# Antibody Fv variants against a Hyphomicrobium Omp19 domain-containing protein

The target was the alkaline proteinase inhibitor/outer membrane lipoprotein Omp19 domain-containing protein from Hyphomicrobium.

Target sequence: MTTSTITVRHIRPLVFAIVASSLFGATALHAEEPPFVGTWSLDPAQCTVGQENREAPLILAKDRYDQHESHCVFKSVQQVESDWNIAATCTTEGDELDYAFSLTVSGDTLTFTDSGGARDFLRCK

Starting Fv, numbered sequentially along each chain: VH: QVQLVQSGAEVKKPGASVKVSCKASGYTLTGQAIHWVRQAPGQGLEWMGYISINSGYTKYNEKFKGKATMTSDTSASTAYMELSSLRSDDTAVYYCARRASIIGKGFQYWGQGTTVTVSS VL: DIVMTQSPSTLSASVGDRVTITCKASQSIYKLLAWYQQKPGKAPKLLISDASNLQSGVPSRFSGSGSGTEFTLTISSLQPDDFATYFCQQYGSDPETFGQGTKLEIK

All structures and binding effects were computed, and none was tested experimentally.

## Heavy G104L

Once heavy G104L was made, the predicted interaction with the target was undermined. Gly104, in CDR-H3, had only grazed target Arg119, whereas leucine lay against target Gly116, Gly117 and Arg119, and light Asp50 gained packing on that arginine. The added contacts did not explain the loss, although the loop may need the flexibility of glycine. The starting Fv remained the working design.

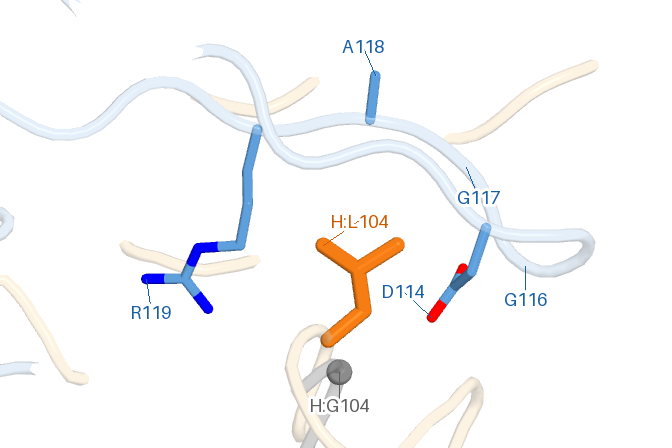
Heavy G104L near target Gly116, Gly117 and Arg119, with the old side chain in gray, the new in orange and target residues in blue. Here and below, any dashes link polar atoms that lie close in one sampled model; a bond that most other predictions lack is treated as absent in the text.

## Heavy I102M

With heavy I102M in place, predicted binding fell. Ile102, in CDR-H3, sat in a largely nonpolar patch formed by target Cys90, Thr92, Leu97 and Tyr99. Methionine additionally reached target Tyr65, Ser70 and Cys72 but gave up Leu97, suggesting that a longer, more flexible side chain fitted the patch less well.

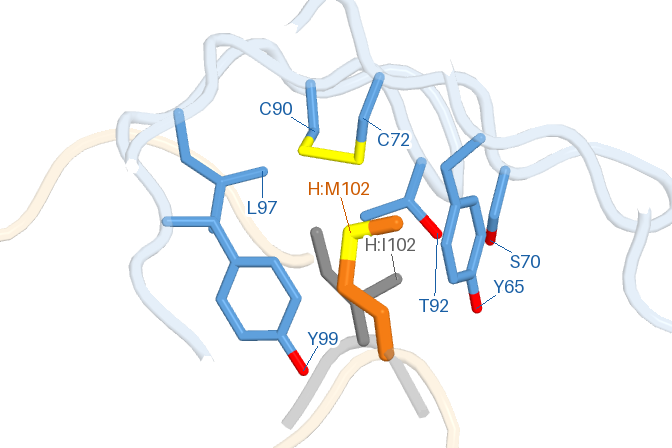
Heavy I102M among target Tyr65, Ser70, Cys72, Cys90, Leu97 and Tyr99.

## Light E96F

With light E96F, the modeled complex seemed more loosely bound. Glu96, in CDR-L3, had formed a salt bridge with target Arg54, and phenylalanine kept only the packing. Heavy Lys59 and Arg99 also lay near that arginine, so the acid probably helped to offset a cluster of positive charges.

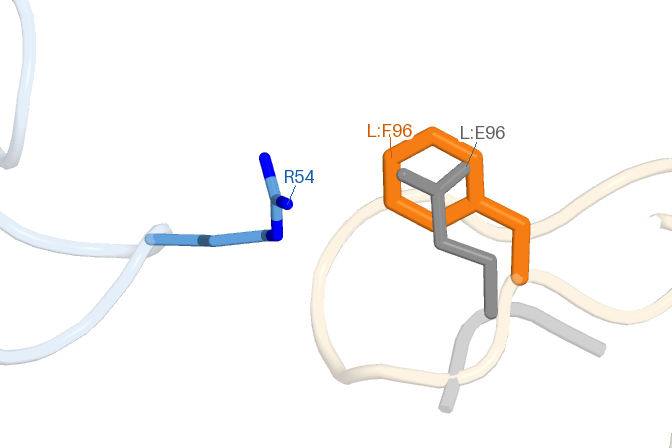
Light E96F beside target Arg54.

## Light K31S

Once light K31S was made, the computed interaction weakened. Lys31, in CDR-L1, had rested against target Leu42, while serine only brushed Leu42 and Asp43. The hydrogen bond from light framework Ser67 to target Asp43 also disappeared. The hydrocarbon stem of lysine may have supplied packing that serine was too short to replace.

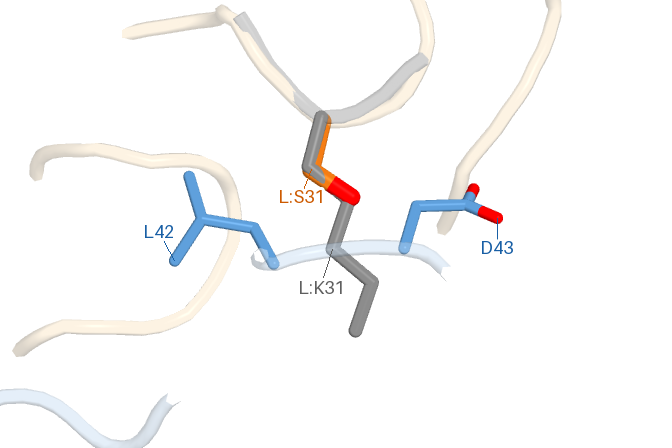
Light K31S next to target Leu42 and Asp43.

## Heavy I103A

With heavy I103A in place, modeled binding dropped. Ile103, in CDR-H3, had nestled among target Tyr65, Phe112, Arg119 and Phe121, of which alanine retained only Phe112. Heavy Tyr57 also lost its contact with target Gly94, as did heavy Ile102 with target Leu97. This aromatic-rich site appeared to need more hydrophobic bulk than a methyl group offered.

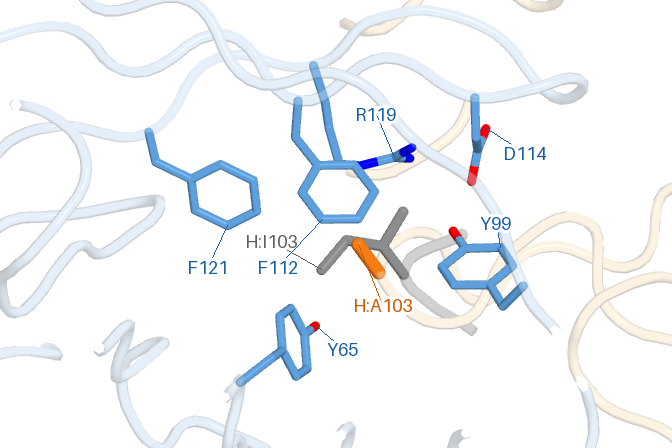
Heavy I103A among target Tyr65, Phe112, Arg119 and Phe121.

## Heavy S101Y

With heavy S101Y, the predicted complex seemed far more loosely bound. Ser101, in CDR-H3, had hydrogen-bonded to target Asp114. Tyrosine exchanged that bond for packing against target Asp114 and Gly116, and heavy Ile102 lost touch with target Leu97. The ring probably carried its hydroxyl too far out to replace that of serine, and may have disturbed the loop.

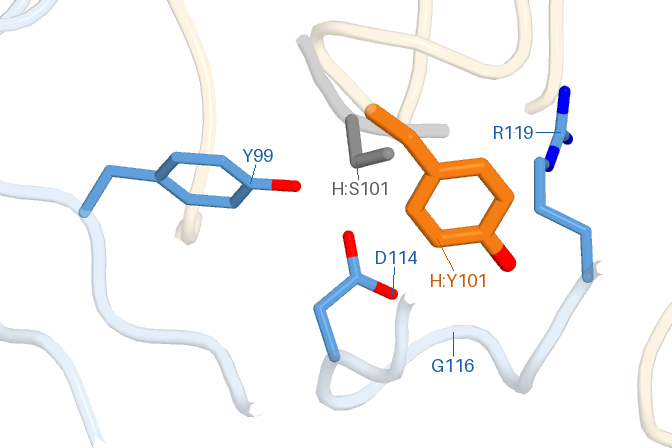
Heavy S101Y near target Tyr99, Asp114 and Gly116.

## Heavy I102V

Once heavy I102V was made, the predicted interaction was strengthened. Valine kept the contacts with target Cys90, Leu97 and Tyr99 and traded Thr92 for Tyr65, while the backbone of heavy Ile103 gained a hydrogen bond to target Tyr99. Removing one carbon while keeping the branched shape may have let the loop settle closer. This mutant became the working design.

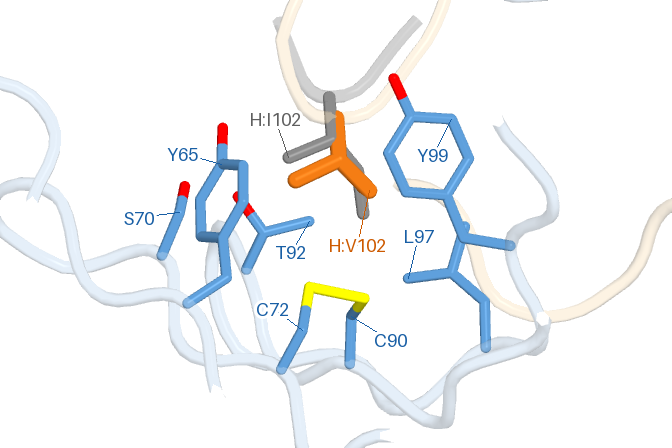
Heavy I102V among target Tyr65, Cys90, Thr92, Leu97 and Tyr99.

## Heavy S101L

With heavy S101L in place, computed binding fell sharply. In the working design, Ser101 hydrogen-bonded to target Tyr99 and Asp114, and leucine touched both without bonding to either. Heavy Ile103 lost its backbone bond to target Tyr99 and its packing against Arg119, and light Tyr30 parted from target Val49. As with tyrosine, the result pointed to a need for a small polar residue here.

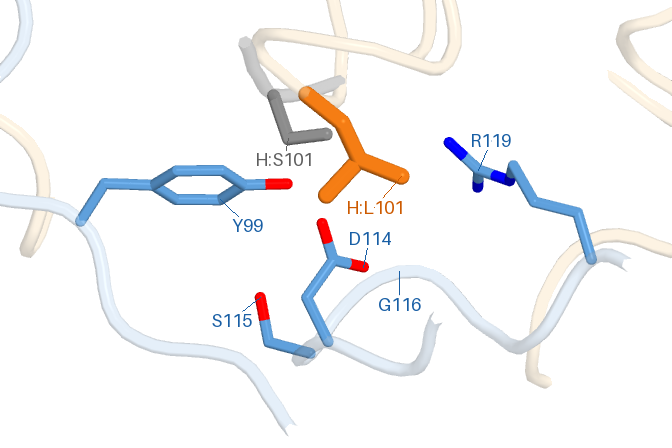
Heavy S101L near target Tyr99, Asp114 and Arg119.

## Heavy L29Y

With heavy L29Y, the modeled complex seemed more tightly bound. Neither leucine nor tyrosine at this CDR-H1 position touched the target consistently, but the backbone of heavy Ala33 gained a hydrogen bond to target Asp95. The benefit was presumably indirect, perhaps through the shape of the loop. The change joined I102V in the working design.

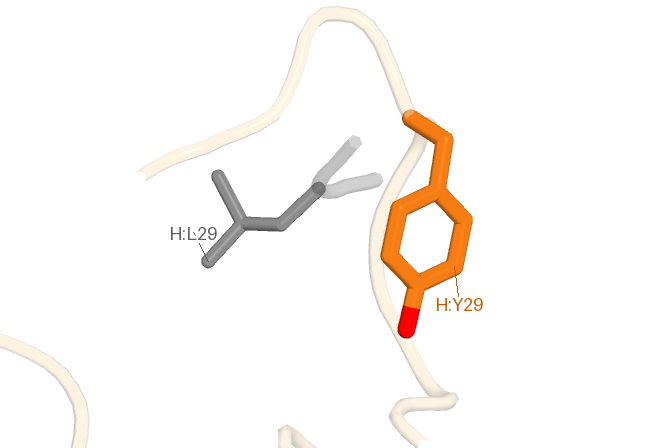
Heavy L29Y, with the old binder laid onto the new pose and no target residue close enough to draw.

## Heavy I53V

Once heavy I53V was made, the predicted interaction remained about as strong as in the working design. Ile53, in CDR-H2, had scarcely reached target Asp95, whereas the backbones of heavy Val53, Asn54 and Ser55 all hydrogen-bonded to it. Heavy Ser52 also gained a bond to the backbone of target Glu93. In exchange, heavy Ala33 and Ser52 lost their bonds to Asp95, and heavy Ser55 lost its bond to the backbone of target Gly94. Gains and losses apparently canceled, and the change was not kept.

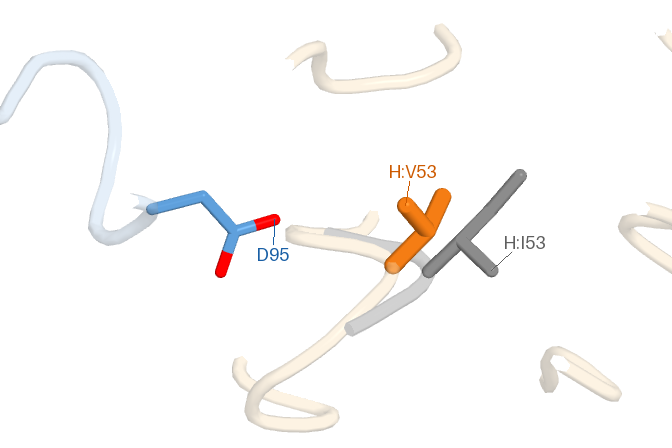
Heavy I53V beside target Asp95.

## Heavy V102M

With heavy V102M in place, predicted binding dropped steeply. Methionine kept target Cys90 and Tyr99 and added Ser70 and Thr92, but again gave up Leu97. Heavy Ser101 lost both its hydrogen bond and its packing with target Tyr99, and heavy Lys105 lost its bond to target Ser70. The longer side chain probably displaced its CDR-H3 neighbors, and valine was retained.

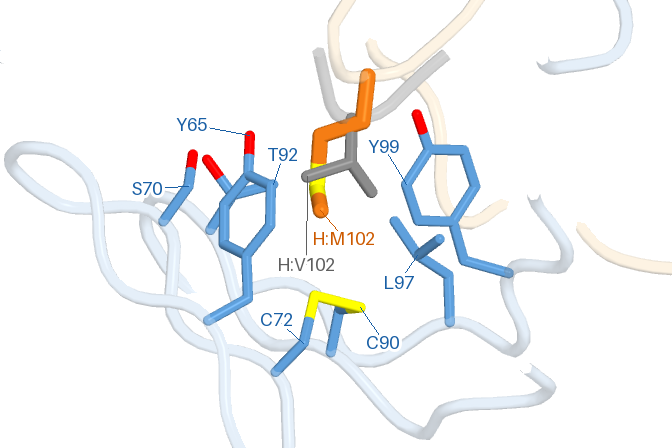
Heavy V102M among target Ser70, Cys90, Thr92, Leu97 and Tyr99.

## Heavy Y57T

With heavy Y57T, the modeled complex seemed about as tightly bound as before. Both residues at this CDR-H2 position lay against target Gly94, suggesting that the contact did not require an aromatic ring. The working design kept tyrosine.

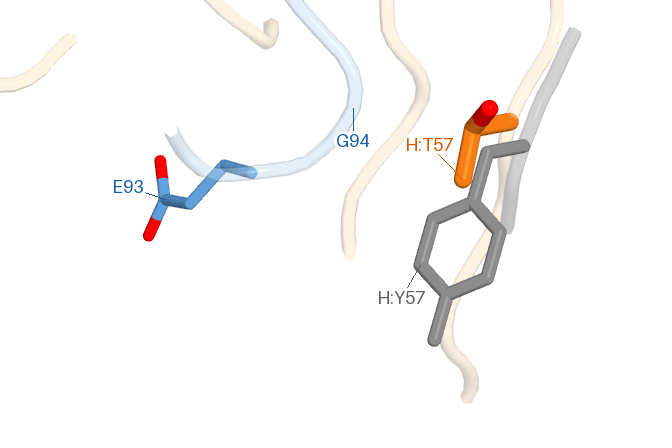
Heavy Y57T next to target Glu93 and Gly94.

## Heavy S52R

Once heavy S52R was made, the computed interaction was undermined. Ser52, in CDR-H2, had touched target Gly94 and hydrogen-bonded to Asp95. Arginine instead spread over target Thr92, Glu93 and Asp95 and formed a salt bridge with Glu93. However, heavy His35 lost its hydrogen bond to Glu93, heavy Ala33 its backbone bond to Asp95, and heavy Gln32 its packing against target Leu97. The charge suited this acidic loop, but the bulk seemed to cost more than the salt bridge returned.

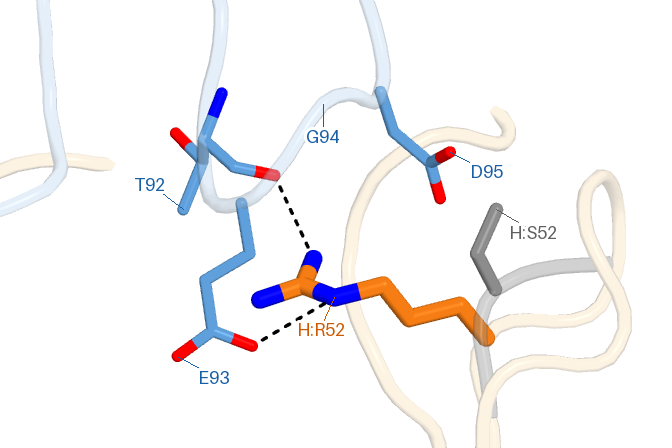
Heavy S52R beside target Thr92, Glu93, Gly94 and Asp95.

## Heavy S52A

With heavy S52A in place, predicted binding rose. Alanine gave up the serine hydrogen bond and packed against target Gly94 and Asp95. The backbones of heavy Ile53, Asn54 and Ser55 now bonded to Asp95, while that of heavy Ala33 no longer did. Removing the hydroxyl may have let CDR-H2 cradle the carboxylate. Similar backbone bonds had brought no net gain with I53V, so they were probably not the whole explanation. Unlike that mutant, this one preserved the bond from heavy Ser55 to target Gly94. The change was kept.

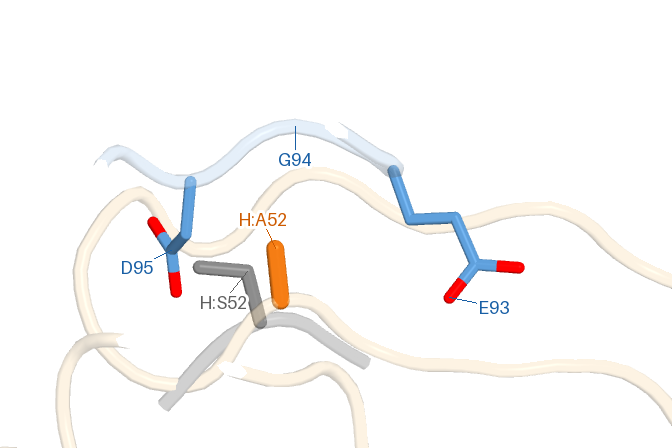
Heavy S52A beside target Glu93, Gly94 and Asp95.

## The changes taken together

The best design carried heavy L29Y, S52A and I102V. It was predicted to bind far better than the starting Fv, and its interface was modeled with confidence.

Final Fv: VH: QVQLVQSGAEVKKPGASVKVSCKASGYTYTGQAIHWVRQAPGQGLEWMGYIAINSGYTKYNEKFKGKATMTSDTSASTAYMELSSLRSDDTAVYYCARRASVIGKGFQYWGQGTTVTVSS VL: DIVMTQSPSTLSASVGDRVTITCKASQSIYKLLAWYQQKPGKAPKLLISDASNLQSGVPSRFSGSGSGTEFTLTISSLQPDDFATYFCQQYGSDPETFGQGTKLEIK

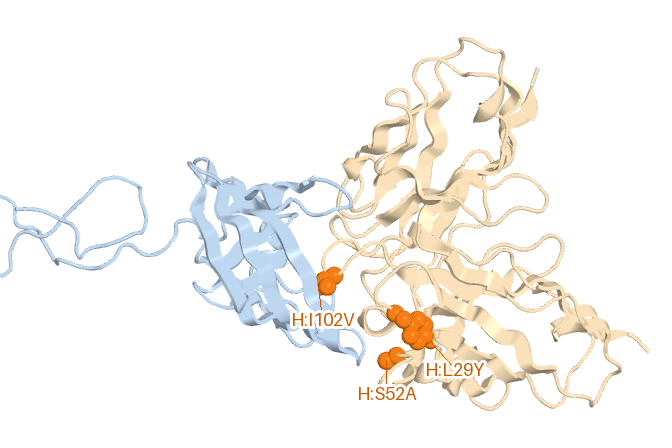
The whole final complex, with the target in pale blue, the binder in pale orange and the side chains from heavy L29Y, S52A and I102V as orange spheres.

In CDR-H3, the predictions favored a small hydrogen-bonding residue at heavy 101 for target Asp114, a compact branched one at heavy 102 for target Cys90, Leu97 and Tyr99, a larger hydrophobe at heavy 103 for the target's aromatic site, and glycine at heavy 104. Along the target's acidic loop, heavy His35 and Arg99 held Glu93, and alanine was preferred at heavy 52, with the adjoining backbone engaging Asp95. Tyrosine at heavy 29 appeared to help indirectly, while heavy 53 and 57 tolerated the smaller residues tried. On the light chain, the models favored an acid at 96 opposite target Arg54 and a long side chain at 31 against target Leu42. They disfavored bulk at heavy 52, 101 and 104, methionine at heavy 102, shortening of heavy 103 or light 31, and an aromatic replacement for the acid at light 96.